A nanobody against an IS110 family transposase

An aspartate stood out at this site, a negative charge on a loop beside a patch of leucine and valine. It belonged to our target, an IS110 family transposase from Bacilli, possibly just one domain of it. Our binder was a nanobody of 118 residues.

Target sequence: MLYVGIDVAKNKHDVTVIDNTGKMVLNPITITNRKQGFELLHNTLKQLNQNCLIAMEDTGHYALNLLTFLHQNNYQIYTYNPLLIKEFTKSLSLRKTKTDKKDA

Starting binder: QVQLVESGGGLVRPGGSLRLSCAASGSIASFNALGWYRQAPGKQRELVARIVGTRYTNYADSVKGRFTISRDNAKNAVYLQMNSLKPEDTAVYYCNAQRFIDDGEEYWGQGTQVTVSS

This is the structural model for those sequences.
Amino acid sequence: MLYVGIDVAKNKHDVTVIDNTGKMVLNPITITNRKQGFELLHNTLKQLNQNCLIAMEDTGHYALNLLTFLHQNNYQIYTYNPLLIKEFTKSLSLRKTKTDKKDA
Amino acid sequence: QVQLVESGGGLVRPGGSLRLSCAASGSIASFNALGWYRQAPGKQRELVARIVGTRYTNYADSVKGRFTISRDNAKNAVYLQMNSLKPEDTAVYYCNAQRFIDDGEEYWGQGTQVTVSS
């Protein structure tokens, strides 16, 4: 199982591929937000010949074409809200600090 | 530009072994995918073996268990160890490299002939 992280942007997307130990499988890839860039990503993932789980941030308009392409090619995709993850991380940090004081 | 030069081809009897080498004019460490293709007369070029990243390999079904691809970034070379060769392996073998930076640069060698014959 490979884990594919995609940072979505207006004109390009940055792609990181890691294995189940967290190690990078490839040098980082930048693809254009165009069909040619999407085909590059698809061909790269096919060459790895492993099941992939793709994680993308949900950034609205910029991600739509890539999401459509990946769905048409039967990839497993998980989308997440980066603002929601940021708020959870901040909340967990505050709770951890308060817990440490009580345990001290 | 990057140039790829294959070597190690030749004539070998069935059951024999050959080791193909591919030397690059630039560092192979920057290429995410390196591979070997072959084309027999009258047939389409087909993938033989590919290594993606440092360790993810793919082989054609017809060569699994007999061929091994490897990369050596320190020696700036890609190898194809071919064991238990069959007449069906007779073809021109081509080295291929893909960088996967921005527009997905791809490079091909000129090919080396491998002939497996009694």

Numbering ran sequentially along each chain, without an antibody scheme. Every structure and every verdict on binding came from computation, and none from measurement.

At the start, that aspartate, D19, formed a salt bridge with R55 in the binder's CDR2, beside the binder's Y56. CDR1 hydrogen-bonded to the target's N27, while F100 in CDR3 reached a target helix. Each design was built from, and compared with, the best so far, which I'll call the parent sequence.

Design 1 changed A to V at position 29, R to T at 50 and D to K at 102. The backbone of A29 had hydrogen-bonded to the target's N27, R50 had rested against its Q47, and D102 had grazed its T30 and L40. Introducing these mutations sharply lowered predicted affinity. No reliable binding arrangement emerged, and the blame could not be divided among the three.

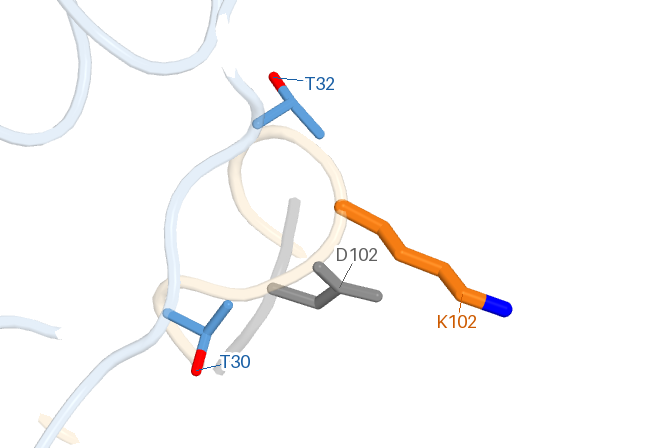
D to K at position 102 near the target's T30 and T32, with the old side chain gray, the new one orange and target residues blue. The close-ups each come from a single predicted structure, whose polar contacts are dashed; a bond that most other predictions lack is treated as absent in the text.

Design 2 changed Y to F at position 56 and F to L at 100. The tyrosine had covered the target's L2, V25, L48 and Q50, and the phenylalanine its I29, L40 and T44. Predicted binding went steeply downward. The binder could not be placed with confidence, and either the missing hydroxyl or the missing ring might have been responsible.

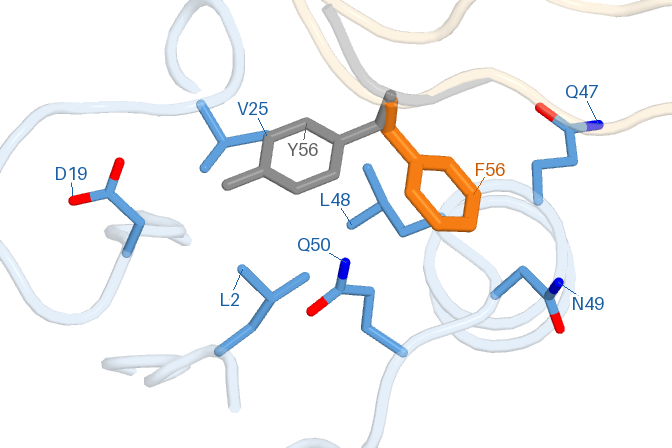
Y to F at position 56, laid onto the earlier pose, with the target's L2, V25, L48 and Q50.

Design 3 made one mutation, Y to S at position 56, replacing the ring on that same largely hydrophobic patch. Against the parent sequence, modelled binding was far down, with no dependable pose. Serine was probably too small and polar to cover the leucines and valine.

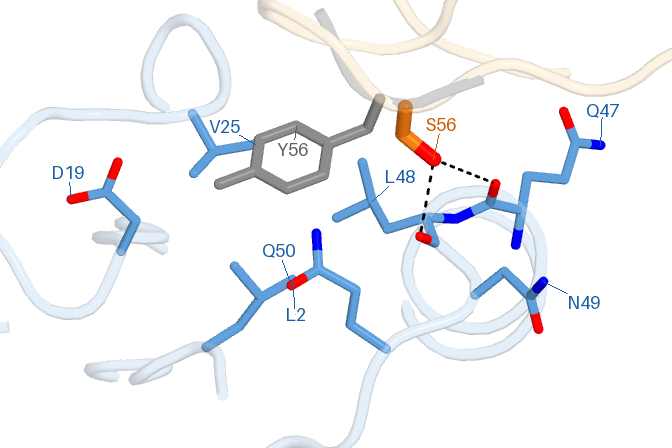
Y to S at position 56, with the target's L2, V25, L48 and Q50.

Design 4 changed S to A at position 30 and G to K at 53. The serine had only brushed the target's N27, and the glycine its V25 and L26. The pair seemed to hurt predicted binding badly, leaving the complex uncertain. Lysine may have been crowded where glycine had fitted, although neither mutation was tried alone.

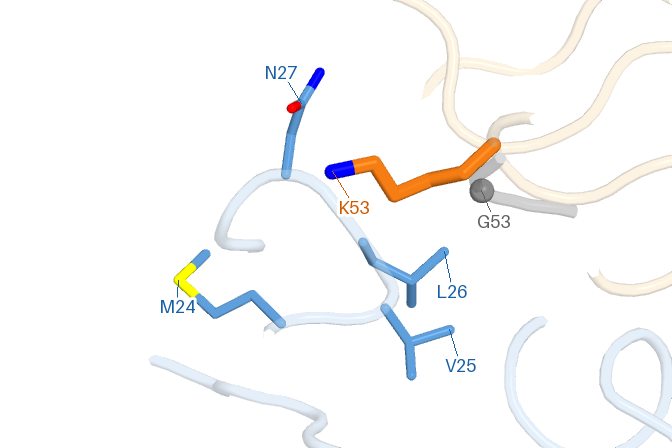
G to K at position 53, laid onto the earlier pose, with the target's M24 through N27.

Design 5 changed S to D at position 30, at the fringe of the target's N27, and Y to D at 56, over the hydrophobic patch. Introducing the aspartates greatly reduced expected affinity, and no convincing pose appeared. A carboxylate at 56 would plausibly suit neither the greasy surface nor the target's nearby D19.

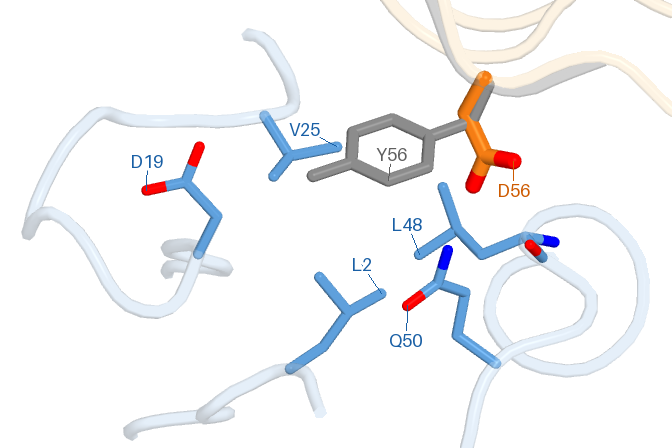
Y to D at position 56, laid onto the earlier pose, with the target's L2, D19, V25 and L48.

Design 6 changed R to P at position 55 and Y to Q at 56, replacing both the partner of the target's D19 and the neighboring ring. The predicted direction was sharply downward, with no trustworthy placement. Losing the charge, losing the ring or constraining CDR2 with proline could each have contributed.

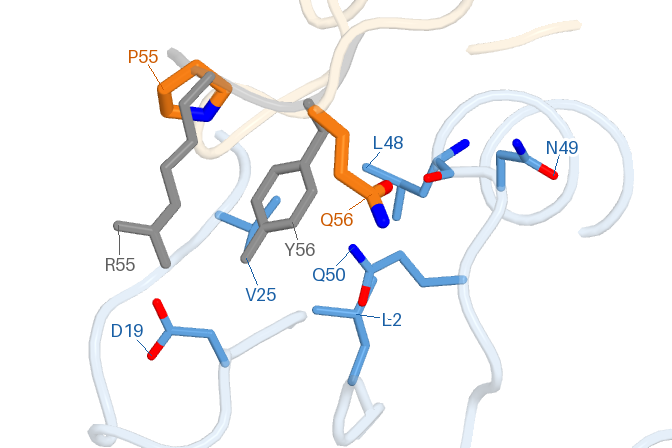
R to P at position 55 and Y to Q at 56, laid onto the earlier pose, with the target's D19, V25 and L48.

Design 7 changed R to Y at position 55, Y to L at 56 and G to D at 104. The first two had held the target's D19 and its hydrophobic patch, while the glycine had made no lasting contact. Computed binding fell far below the parent's, and the pose was unresolved. Leucine kept position 56 greasy, but with the salt bridge also removed, it could not be judged separately.

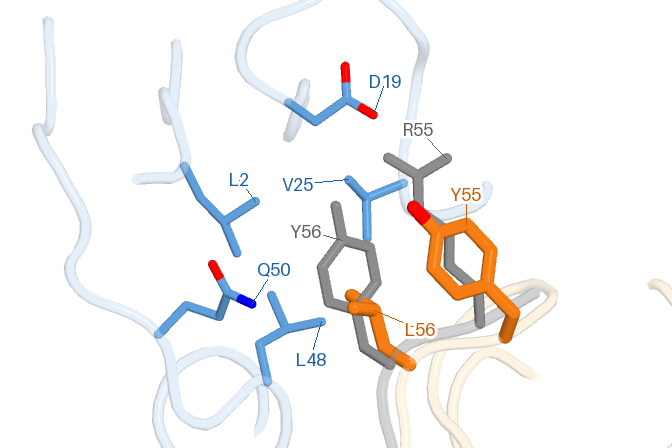
R to Y at position 55 and Y to L at 56, laid onto the earlier pose, with the target's D19, V25 and L48.

Design 8 changed I to T at position 101 and D to E at 102, in CDR3. Both old residues had skimmed the target's T30, and the aspartate also its L40. The pair seemed to help predicted binding, and this became the parent sequence. E102 formed a salt bridge with the target's R34, hydrogen-bonded to the side chain and backbone of its T32, and lay against its Q36, G37 and L40. T101 merely grazed the target's L40, while F100 traded the target's I29 for Q47. Glutamate's extra carbon probably brought the charge within reach, though the threonine may also have mattered.

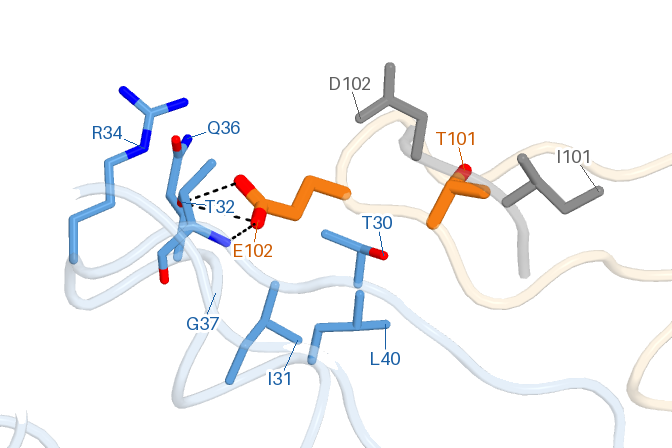
I to T at position 101 and D to E at 102, with the old binder laid onto the new pose, near the target's T32, R34 and L40.

Design 9 changed F to Y at position 31, R to D at 50 and E to S at 102. F31 had lightly touched the target's N27 and R50 its Q47, while E102 had engaged its T32 and R34. Introducing these cut predicted affinity severely, and no credible pose remained. Serine could not have kept the salt bridge, which was one likely cost among several.

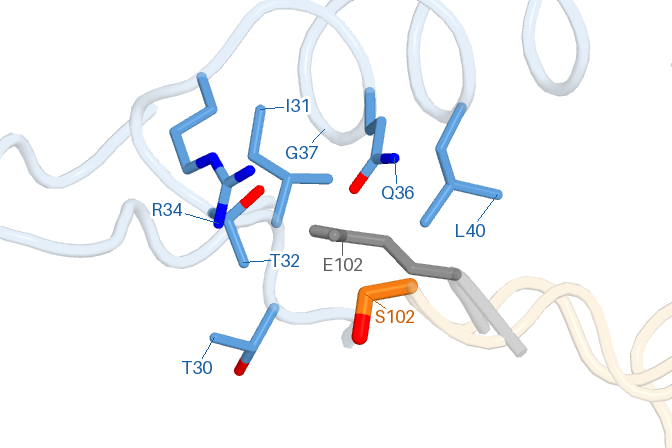
E to S at position 102, with the target's T32, R34, Q36 and L40.

Design 10 changed Y to W at position 56, again on the target's L2, V25, L48 and Q50. Modelled binding headed far downward. Tryptophan touched the same residues, but the binder's A29 lost its bond to the target's N27, and its N32 and T54 lost packing on the target's L26 and V25. The larger ring may have nudged those loops away.

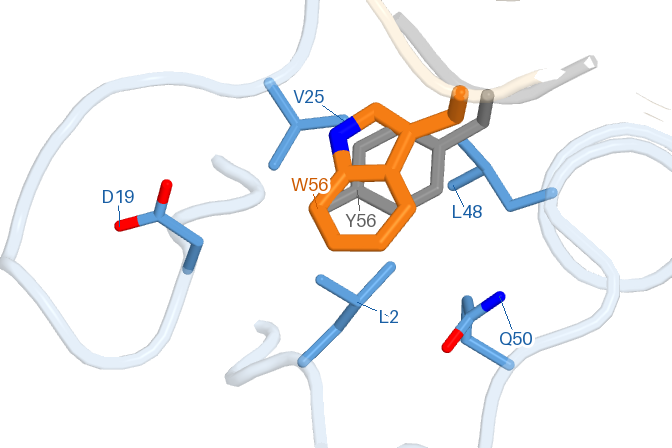
Y to W at position 56, with the target's L2, V25, L48 and Q50.

Design 11 changed Y to F at position 56, over the same patch, this time alone. Predicted binding was up on the parent sequence, and we carried the mutation forward. Phenylalanine kept the same partners, although the bond from the binder's A29 to the target's N27 disappeared. The contacts did not explain the gain; perhaps the hydroxyl had been costly to bury. Design 2's loss now pointed toward its leucine or its different parent.

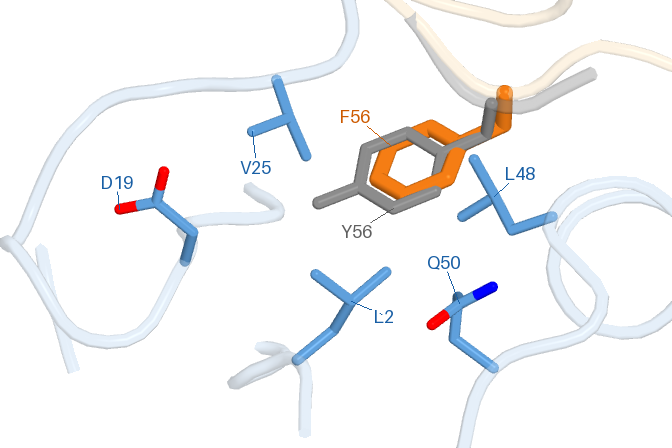
Y to F at position 56, with the target's L2, D19, V25 and L48.

Design 12 changed T to V at position 101, where threonine had only brushed the target's L40. This seemed to do great harm to predicted binding. Valine brushed the same leucine, the binder's A29 regained its bond, and E102 added one to the backbone of the target's G37. Those contacts offered no explanation for the drop.

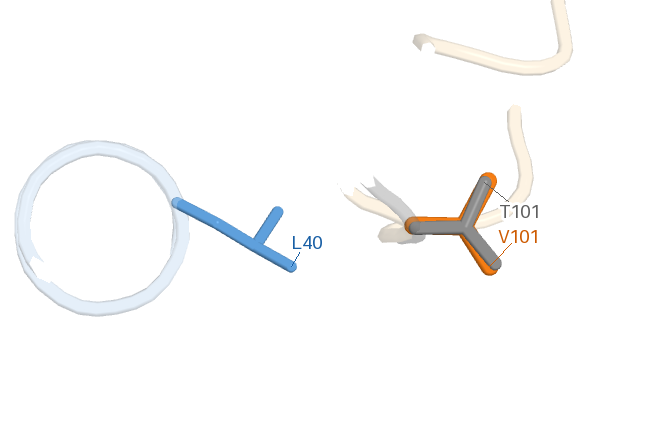
T to V at position 101, beside the target's L40.

Design 13 changed V to M at position 52 and F to L at 100. The valine had sat against the target's L48, and the phenylalanine against its T44 and Q47. Introducing the pair lowered expected affinity. Methionine reached both Q47 and L48, but leucine only skimmed the target's I29, L40 and T44, and the binder's T54 lost its backbone bond and packing with the target's V25. Looser contact at either place could have outweighed the small gains in CDR1.

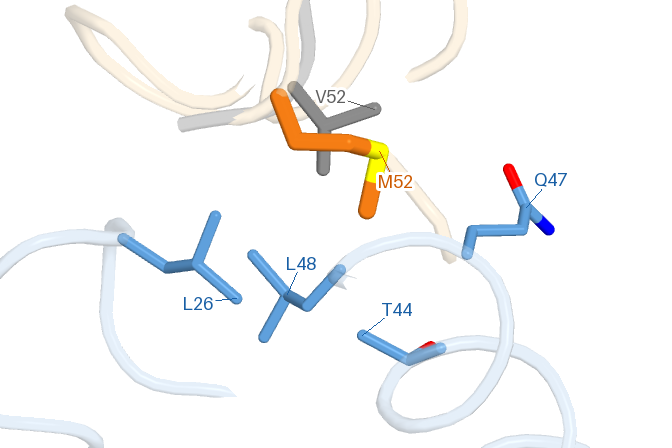
V to M at position 52, with the target's L26, T44, Q47 and L48.

Design 14 changed T to N at position 54 and F to K at 100. T54 had leaned on the target's V25 and bonded to it backbone to backbone, while F100 had covered its T44 and Q47. The computed trend in binding was strongly downward, and the binder shifted. N54 kept the backbone bond without the packing. K100 hydrogen-bonded to the target's Q47, while the binder's R50 lost its own bond there. Polar side chains apparently replaced the packing poorly.

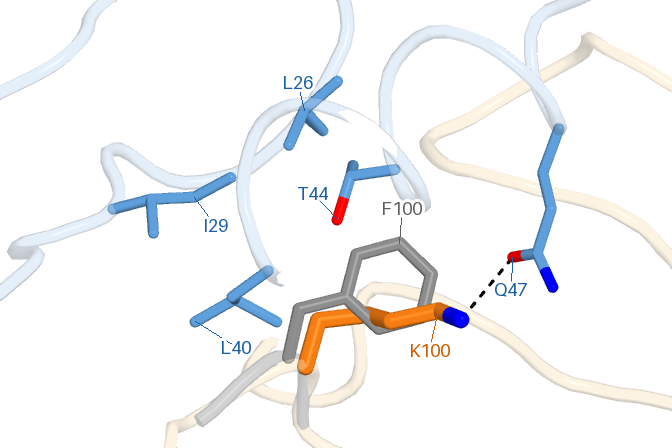
F to K at position 100, with the target's I29, L40, T44 and Q47.

Design 15 changed R to T at position 50 and T to D at 101. In this parent, R50 hydrogen-bonded to the target's Q47 and T101 grazed its L40. Predicted binding was far down, and the pose moved. T50 made no steady contact, presumably being too short, while D101 still grazed the leucine. Either mutation could have been costly.

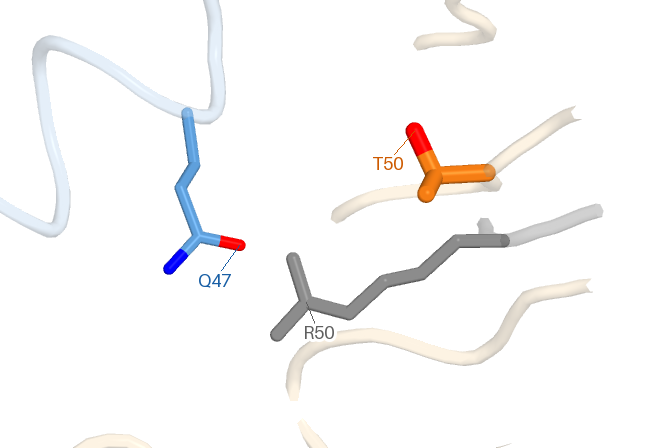
R to T at position 50, with the target's Q47.

Design 16 changed R to L at position 50, the partner of the target's Q47, and F to Y at 56, on the hydrophobic patch. The pair seemed to hurt modelled binding greatly. Leucine scarcely reached Q47, although the binder's N58 bonded to that residue's backbone, and tyrosine kept the usual partners. The lost arginine bond and the restored hydroxyl probably both counted.

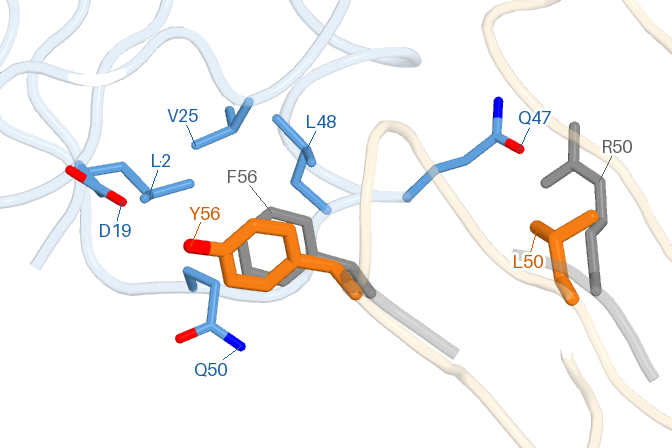
R to L at position 50 and F to Y at 56, with the target's V25, Q47 and L48.

Design 17 changed S to R at position 30, N to H at 32 and Q to R at 98. S30 had brushed the target's N27, N32 had packed on its L26 and bonded to the N27 backbone, and Q98 had grazed its Q47. Introducing these raised predicted affinity, and we kept them. H32 preserved the backbone bond and spread across the target's L26, N27 and I29. R98 hydrogen-bonded to the target's Q47, A29 regained its bond, and R30 stayed peripheral. The ring and the longer reach at 98 were plausible contributors, but neither was isolated.

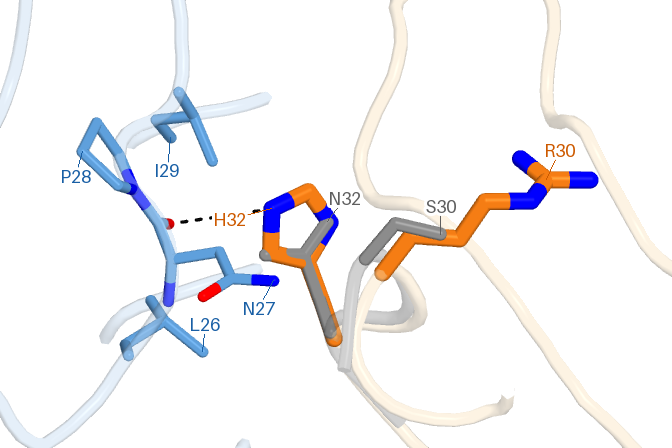
S to R at position 30 and N to H at 32, with the target's L26 through I29.

Design 17 was the best overall, with a confidently modelled interface and far stronger predicted binding than the start. It carried R30, H32, F56, R98, T101 and E102.

Final binder: QVQLVESGGGLVRPGGSLRLSCAASGSIARFHALGWYRQAPGKQRELVARIVGTRFTNYADSVKGRFTISRDNAKNAVYLQMNSLKPEDTAVYYCNARRFTEDGEEYWGQGTQVTVSS

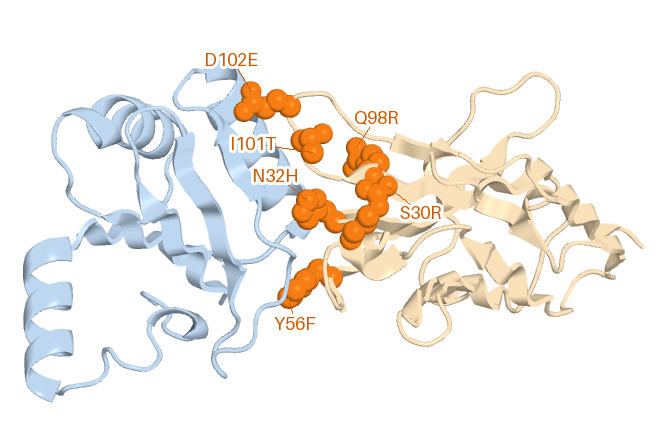
The final complex, with the target pale blue, the binder pale orange and side chains that differ from the start as orange spheres.

So what did this target want? The predictions favored phenylalanine at binder position 56, over the target's L2, V25 and L48, with arginine at 55 facing its D19. They favored glutamate at 102, reaching the target's T32 and R34, threonine at 101, and phenylalanine at 100 against its T44 and Q47. The best design also used histidine at 32 along the target's L26 to I29, valine at 52 on its L48, threonine at 54 on its V25, and arginine at 98 bonding to its Q47.

The clearest things to avoid, each tested alone, were serine or tryptophan at 56 and valine at 101. Every design that replaced the binder's R50, R55 or F100 also lost predicted binding, though always alongside other mutations, so those preferences remained less certain.